# Nanobody designs against sporulation protein YabP

Target, YabP from Coprobacillaceae (possibly a single domain): MENSIHFEQTPFHHIYLKDRKTLELTGVKNIESFDSLEFLIETTLGYLNIKGSNLSLIRLDQEKCEVSIKGQIDSLNYLAQKKETKNKESMFDKLLK

Starting nanobody (VHH): QVQLVESGGGLVRTGGSLRLSCAASGSSIRSTQNKWYRQAPGLQREWIATIFRRSGAFYASSVEGRFTGSRENEETVYLYLNNLEPEDTAVYYCEVYDRKGRKSYWGQGTQVTVSS

Computed backbone of the complex, before any changes:
Amino acid sequence: MENSIHFEQTPFHHIYLKDRKTLELTGVKNIESFDSLEFLIETTLGYLNIKGSNLSLIRLDQEKCEVSIKGQIDSLNYLAQKKETKNKESMFDKLLK
Amino acid sequence: QVQLVESGGGLVRTGGSLRLSCAASGSSIRSTQNKWYRQAPGLQREWIATIFRRSGAFYASSVEGRFTGSRENEETVYLYLNNLEPEDTAVYYCEVYDRKGRKSYWGQGTQVTVSS
Repeated sequence: MENSIHFEQTPFHHIYLKDRKTLELTGVKNIESFDSLEFLIETTLGYLNIKGSNLSLIRLDQEKCEVSIKGQIDSLNYLAQKKETKNKESMFDKLLK
Repeated sequence: QVQLVESGGGLVRTGGSLRLSCAASGSSIRSTQNKWYRQAPGLQREWIATIFRRSGAFYASSVEGRFTGSRENEETVYLYLNNLEPEDTAVYYCEVYDRKGRKSYWGQGTQVTVSS
């Protein structure tokens, strides 16, 4: 049947932050890692690092590429180099050892 | 080469239950999340569940409340299928994401057939 490239289209990446306590994300491709202090999320526009306290994942809908997080949100930061360079990927692997 | 093997499928009547499993053959893969998909004849593959090691499981609305995922260890994930309906008839696939290798592994699938 239809392939995944044209089903539903890759949605736009939006961030909706309410009262620094509820964070709604669209355009989410994967949750790379998370705990109560930090999320690392792969979005259609790059990796997004979210920091805070008492963070928890409250909704994940992979069909719609959506994620909801609650807790105390302190910062959001896009990681410009996470996926882009082959050499930096190798250096990144070294740093993770 | 590491391969995932899904098993536990079969033929059951409406209302019945099955337990699917997904295990790595060869060597273990450390994973923080496992996903289940299904594909009925003539339809697109459908995401149905994501199961995290320590943060619970999330389900597509079509199966929420009837399907339950669990992890026994880093090598085996289970999906309990309860109150099965004919619409659940499909080949069920497991995906495991290996963060170290930054690669997903997939199985060949296990057939679930639900009769009236």

Residues were numbered sequentially along each chain, without an antibody scheme. All structures were computed, and every verdict on binding was a prediction drawn from scoring a modeled interface, with nothing measured.

The starting site covered two largely strand-forming stretches of the target, Ile31 to Phe34 and Leu57 to Gln62. From the binder's CDR2, Phe52, Ser55 and Phe58 covered a mostly hydrophobic patch of target Phe34, Leu57, Arg59 and Leu60. In CDR1, Gln33 hydrogen-bonded to the backbone of target Ile31, while Lys35 joined framework Tyr37 and Trp47 around target Gln62. In CDR3, Arg99 formed a salt bridge with target Glu32.

## CDR1 and CDR3 around target Glu32

Design 1 put glycine in place of Ser28 and phenylalanine in place of Thr32, both in CDR1. The serine had no lasting target contact, and the threonine only grazed target Glu32. Predicted affinity rose, and this became the running best. The pose shifted, with Phe32 lying against target Glu32, Ser33 and Phe34, and binder Thr50 taking over from Trp47 at target Leu60. Gly28 stayed out of the interface. The ring's broad coverage of the strand was the likelier cause, though neither replacement was tested alone.

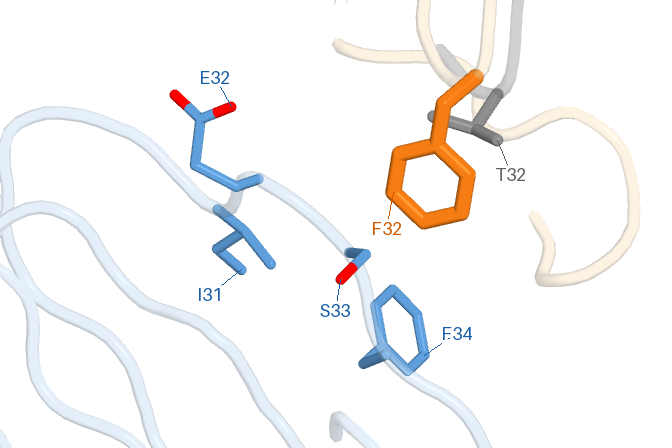
Phenylalanine in place of Thr32 beside target Ile31 to Phe34, with the old side chain gray, the new one orange and target residues blue. The close-ups each come from a single predicted structure, whose polar contacts are dashed; only those that persist from model to model count as bonds in the text.

Design 2 had isoleucine in place of CDR3 Arg99, which now hydrogen-bonded to the backbone of target Glu32 and rested on target Leu96. It ranked lower than the running best. In a shifted pose, Ile99 met target Phe92 instead. An isoleucine side chain cannot donate a hydrogen bond, and the new nonpolar contact apparently did not make up the loss.

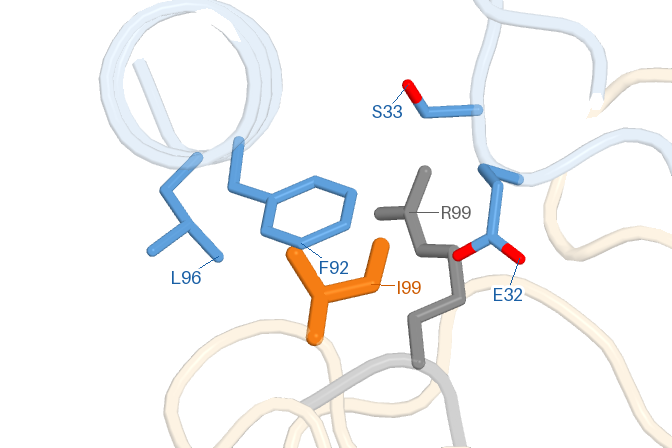
Isoleucine in place of Arg99, with target Glu32, Ser33, Phe92 and Leu96.

## CDR2 and the hydrophobic patch

Design 3 combined leucine in place of Phe52 with glycine in place of Ser55. Phe52 had sat against target Ile31, Phe34, Leu57 and Leu60, and Ser55 against Phe34. Predicted affinity fell sharply. The complex could not be modeled reliably, so there were no new contacts to read. Both replacements removed bulk over the same patch and may have left it poorly filled.

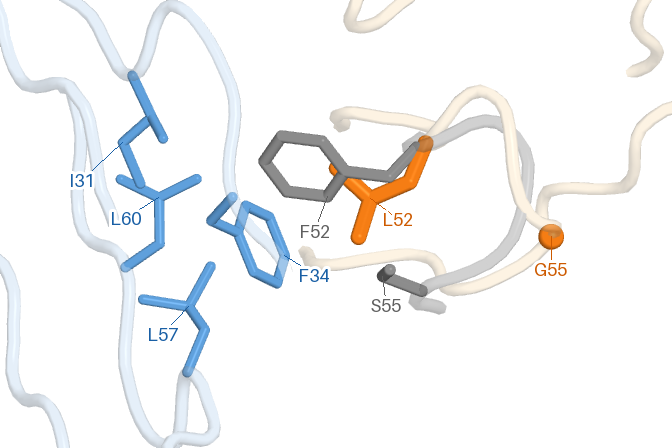
Leucine in place of Phe52 and glycine in place of Ser55, overlaid on the earlier pose with target Ile31, Phe34, Leu57 and Leu60.

Design 4 carried lysine in place of Phe58, whose ring had covered target Leu57, Arg59 and Leu60. This was a far poorer predicted binder, with no dependable pose. A flexible, positively charged side chain was probably ill suited to a surface made of two leucines and an arginine.

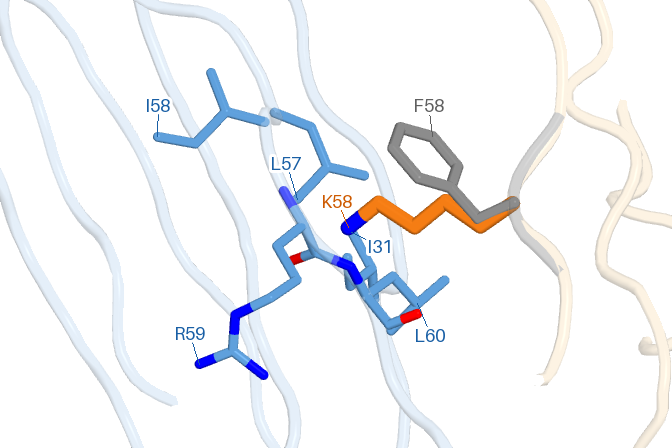
Lysine in place of Phe58, overlaid on the earlier pose with target Ile31 and Leu57 to Leu60.

Design 5 put asparagine in place of Phe52, over the hydrophobic patch, and alanine in place of Arg99, the partner of target Glu32 and Leu96. It ranked far lower, and its placement was uncertain. A small amide would offer the patch little nonpolar surface, and alanine lacks arginine's reach and hydrogen-bond donors. Their shares of the loss could not be separated.

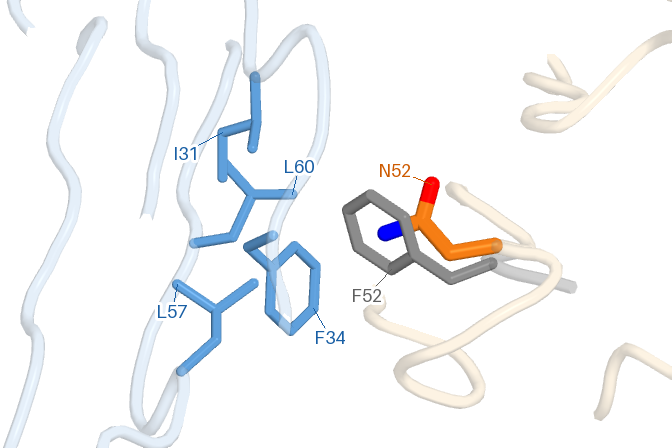
Asparagine in place of Phe52, set on the earlier pose among target Ile31, Phe34, Leu57 and Leu60.

## The target strands and neighboring helix

Design 6 introduced aspartate in place of CDR1 Lys35, which had hydrogen-bonded to target Asn30 and Gln62 and also lay along the latter. Predicted affinity decreased greatly, and no convincing pose emerged. Aspartate is short, negatively charged and normally only an acceptor, so it probably could not link the two amides as lysine had.

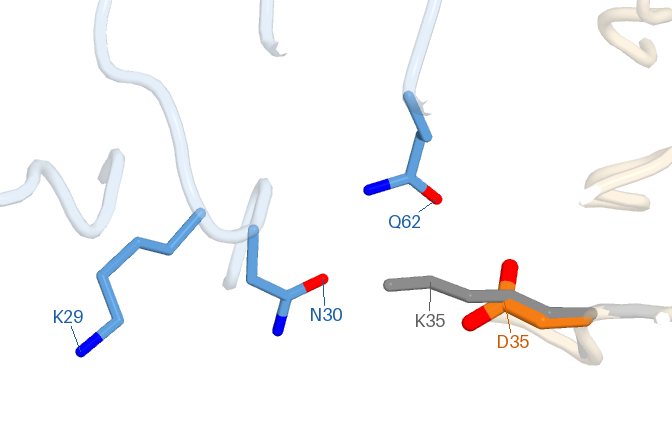
Aspartate in place of Lys35, set on the earlier pose near target Lys29, Asn30 and Gln62.

Design 7 had arginine in place of Phe32 and asparagine in place of Ser55. The old residues had touched target Glu32 to Phe34 and target Phe34, respectively. By the score it was inferior. The pose moved, Arg32 only brushed target Ser33, Leu96 and Lys97, and binder Tyr97 lost its hydrogen bond and packing with target Glu32. Since Asn55 still touched target Phe34, removal of the ring seemed the more likely cause.

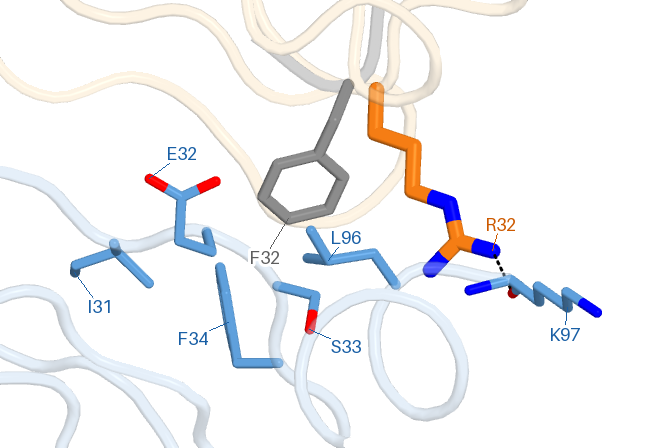
Arginine in place of Phe32, with target Ile31 to Phe34, Leu96 and Lys97.

Design 8 used tyrosine in place of Arg99, which had reached the target's Glu32 backbone and Leu96. Predicted affinity fell. Tyr99 lay against target Glu32, Phe92 and Leu96 but did not keep the backbone hydrogen bond. Elsewhere, binder Trp47 replaced Thr50 at target Leu60, and binder Arg102 gained a hydrogen bond to target Tyr47. As with isoleucine, added packing seemed a poor trade for a positively charged donor near the glutamate.

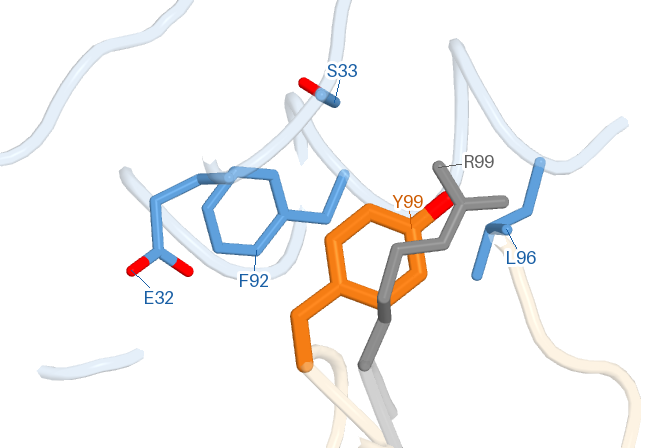
Tyrosine in place of Arg99, with target Glu32, Ser33, Phe92 and Leu96.

Design 9 paired tryptophan in place of Phe58 with tyrosine in place of CDR3 Arg102. Phe58 had covered target Leu57, Arg59 and Leu60, while Arg102 had leaned on Phe92 in the target helix. The design ranked far lower and gave no trustworthy pose. The larger ring may have crowded the strand, or the arginine may have been needed at the helix; the result did not distinguish these possibilities.

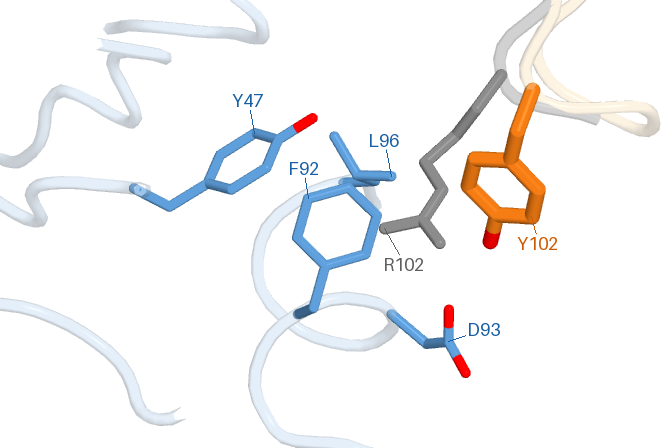
Tyrosine in place of Arg102, overlaid on the earlier pose with target Tyr47, Phe92, Asp93 and Leu96.

Design 10 put glutamine in place of Lys35, the link between target Asn30 and Gln62. Predicted affinity fell steeply, again without a reliable pose. Glutamine is neutral and can donate hydrogen bonds, so the trouble at this position went beyond aspartate's negative charge. Lysine's length, its positive charge or both appeared to matter.

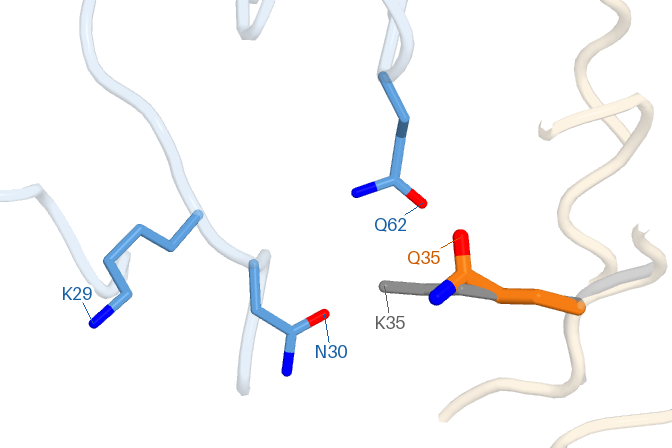
Glutamine in place of Lys35, overlaid on the earlier pose with target Lys29, Asn30 and Gln62.

Design 11 had methionine in place of Phe32, the ring on target Glu32, Ser33 and Phe34. It was a poorer predicted binder. Met32 held no consistent contact with the target, suggesting that hydrophobicity alone was insufficient and that a flat, rigid ring settled on this strand better than a flexible chain.

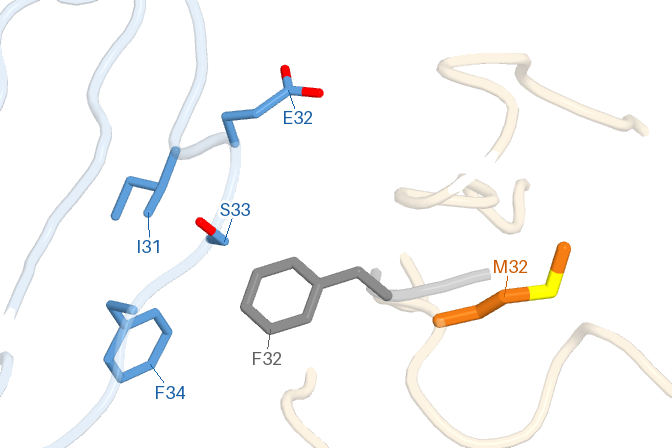
Methionine in place of Phe32, beside target Ile31 to Phe34.

## CDR2 along target Leu57

Design 12 carried only leucine in place of Phe52, which had contacted target Ile31, Phe34, Leu57 and Leu60. It was far inferior by the score and could not be placed with confidence. This replacement was therefore enough for a large loss even with Ser55 intact. Leucine, though hydrophobic, probably lacked the size and shape to span the patch.

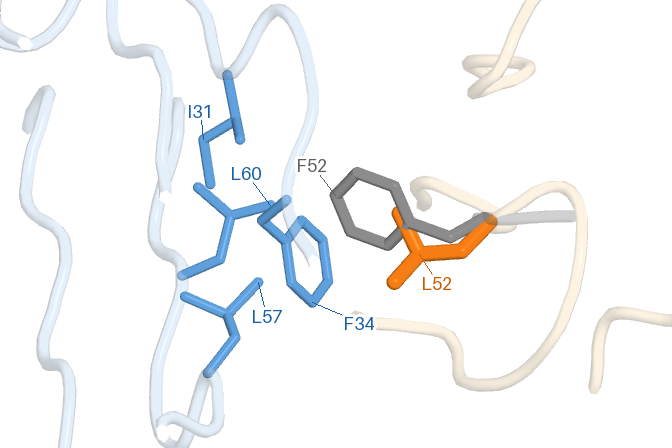
Leucine in place of Phe52, set on the earlier pose among target Ile31, Phe34, Leu57 and Leu60.

Design 13 introduced glutamine in place of Gly56, a CDR2 residue with no lasting target contact. Predicted affinity increased, and Gln56 joined Gly28 and Phe32 in the running best. It hydrogen-bonded to the backbone of target Leu57, and binder Phe58 extended its contact to target Ile58. Binder Trp47 replaced Thr50 at target Leu60, while Ser55 left target Phe34. The gain plausibly came from a polar anchor beside the hydrophobic patch, together with this repacking.

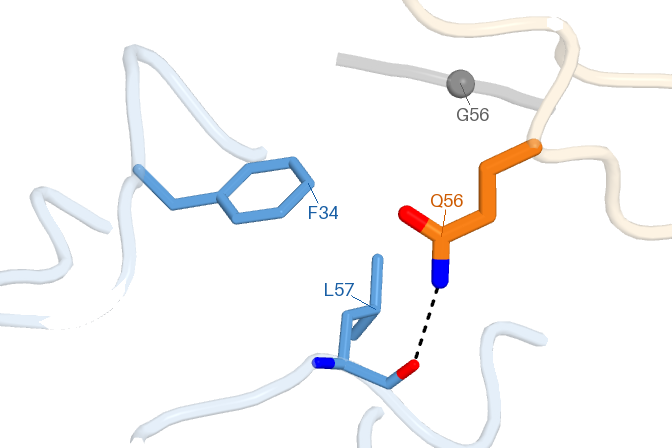
Glutamine in place of Gly56, with target Phe34 and Leu57.

## CDR1 and CDR3 at the rim

Design 14 put tyrosine in place of both Phe32 and Arg99. In the new running best, Phe32 had rested on target Ser33 and Phe34, and Arg99 on target Glu32 and Ser33. The design ranked lower. In an altered pose, Tyr32 met target Leu95 and Leu96. Tyr99 touched target Glu32, Lys88, Glu89 and Phe92 and hydrogen-bonded to the backbones of Lys88 and Glu89. These contacts around the helix apparently did not compensate for those lost on the strand, although the effect of Tyr32 alone remained unknown.

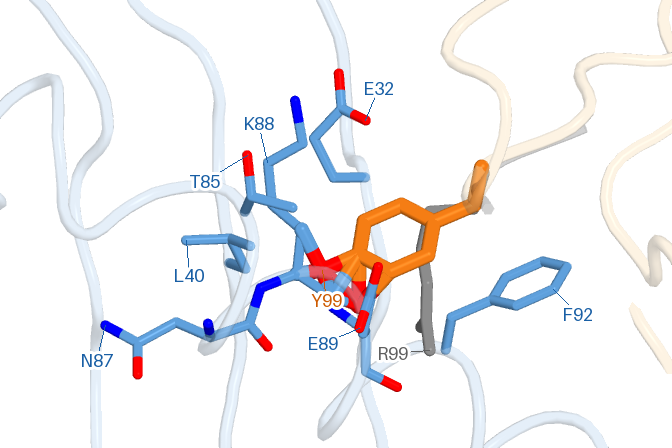
Tyrosine in place of Arg99, with the old binder overlaid on the new pose near target Glu32, Lys88, Glu89 and Phe92.

Design 15 had aspartate in place of CDR3 Gly101, which had not consistently touched the target. Predicted affinity was essentially unchanged, and the running best kept glycine. Asp101 also found no regular partner, which was consistent with a position contributing little to the interface.

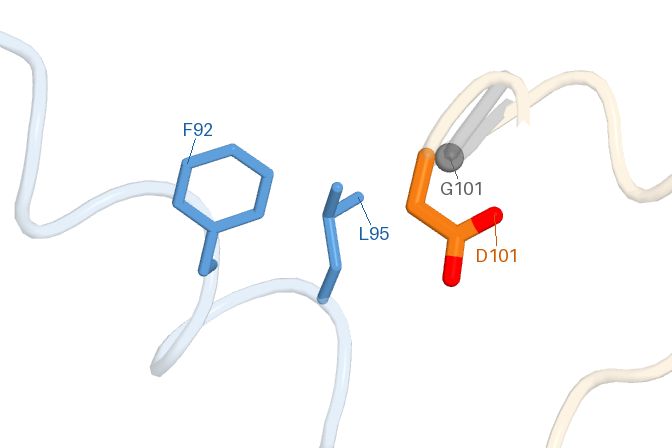
Aspartate in place of Gly101, with the old binder overlaid on the new pose near target Phe92 and Leu95.

Design 16 had aspartate in place of CDR1 Arg30, another residue without a regular target partner. It ranked higher and became the running best. Asp30 made no lasting contact either, but binder Arg99 gained hydrogen bonds to the target's Glu32 backbone and Ser33, while binder Tyr97 lost its bond to Glu32. Direct contacts did not explain the gain; the charge reversal may have acted through loop shape or longer-range electrostatics.

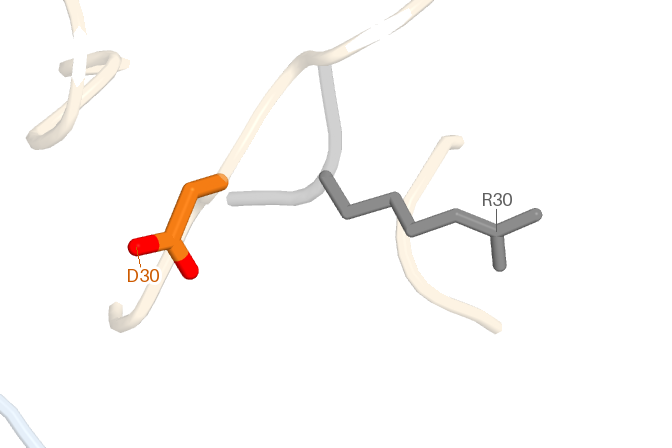
Aspartate in place of Arg30, with the old binder overlaid on the new pose and no target residue near enough to show.

## CDR1 and CDR2 across the strands

Design 17 put glycine in place of Phe58, which by then spanned target Leu57 to Leu60. Predicted affinity decreased sharply. The pose shifted and Gly58 scarcely reached target Leu60. New packing of binder Thr50 on that leucine and of binder Gln56 on target Phe34 did not make up the loss. Together with the lysine result, this suggested that the ring was a main support of the interface.

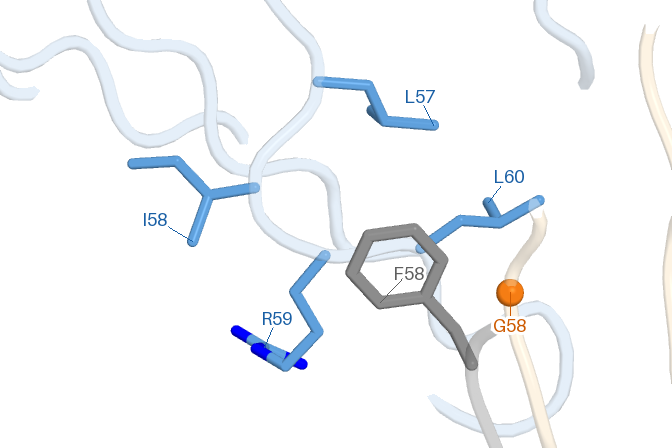
Glycine in place of Phe58, with target Leu57, Ile58, Arg59 and Leu60.

Design 18 combined arginine in place of CDR1 Gln33 with tryptophan in place of CDR2 Arg53. Gln33 had hydrogen-bonded to target Asn30 and the Ile31 backbone, and Arg53 to the backbone of target Lys97. The result was a far poorer predicted binder. Arg33 kept the glutamine's partners, but Trp53 had no stable contact, and binder Arg99 lost its bond to the target's Glu32 backbone. Binder Trp47 and Tyr97 gained hydrogen bonds to target Gln62 and Glu32, respectively. The lost backbone bonds may have outweighed these, though a cost from the bulkier, charged Arg33 could not be excluded.

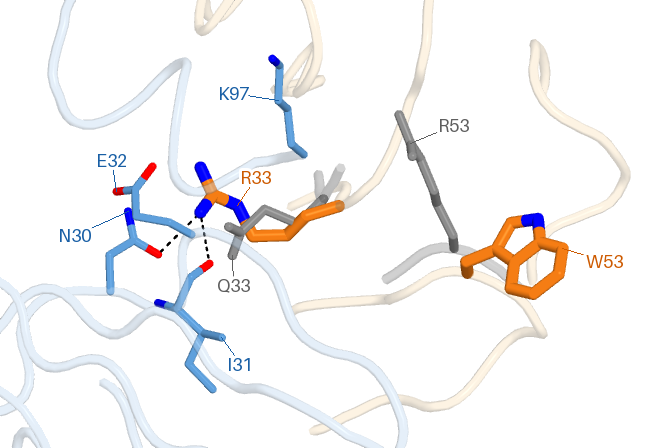
Arginine in place of Gln33 and tryptophan in place of Arg53, with target Asn30, Ile31, Glu32 and Lys97.

## The whole interface

Design 16 was the overall best, with glycine in place of Ser28, aspartate in place of Arg30, phenylalanine in place of Thr32 and glutamine in place of Gly56. It ranked far higher than the starting nanobody, and its interface was modeled with confidence.

Final nanobody: QVQLVESGGGLVRTGGSLRLSCAASGSGIDSFQNKWYRQAPGLQREWIATIFRRSQAFYASSVEGRFTGSRENEETVYLYLNNLEPEDTAVYYCEVYDRKGRKSYWGQGTQVTVSS

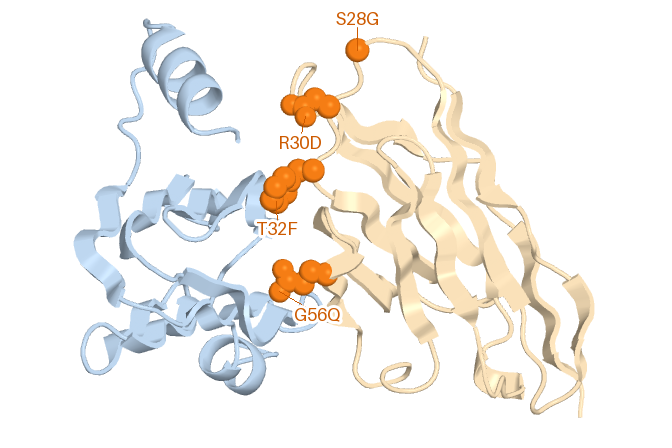
The final complex, with the target pale blue, the binder pale orange and side chains that differ from the start as orange spheres.

The predictions favored a binder that laid phenylalanine rings on the target's strands: Phe52 over target Ile31, Phe34, Leu57 and Leu60, Phe58 along target Leu57 to Leu60, and Phe32 across target Glu32 to Phe34. Around these they favored long polar side chains, with Lys35 linking target Asn30 and Gln62, Gln56 at the backbone of target Leu57, and Arg99 at target Glu32 and Ser33. Outside the contact surface, they preferred aspartate to arginine at binder position 30.

The best model also kept binder Gln33 and Arg53 bonded to the target backbone, Tyr37 and Trp47 around target Gln62, and Arg102 on the helix with a salt bridge to target Asp93, though none was varied alone. Binder Glu46 remained close to the like charge of target Glu63, a possible weakness that went untested.

The predictions weighed most heavily against shrinking Phe52, exchanging Phe58 for lysine or glycine, and giving position 35 a shorter neutral or acidic side chain. They also disfavored flexible methionine at position 32 and trading Arg99 for hydrophobic or aromatic packing, even when that added contacts.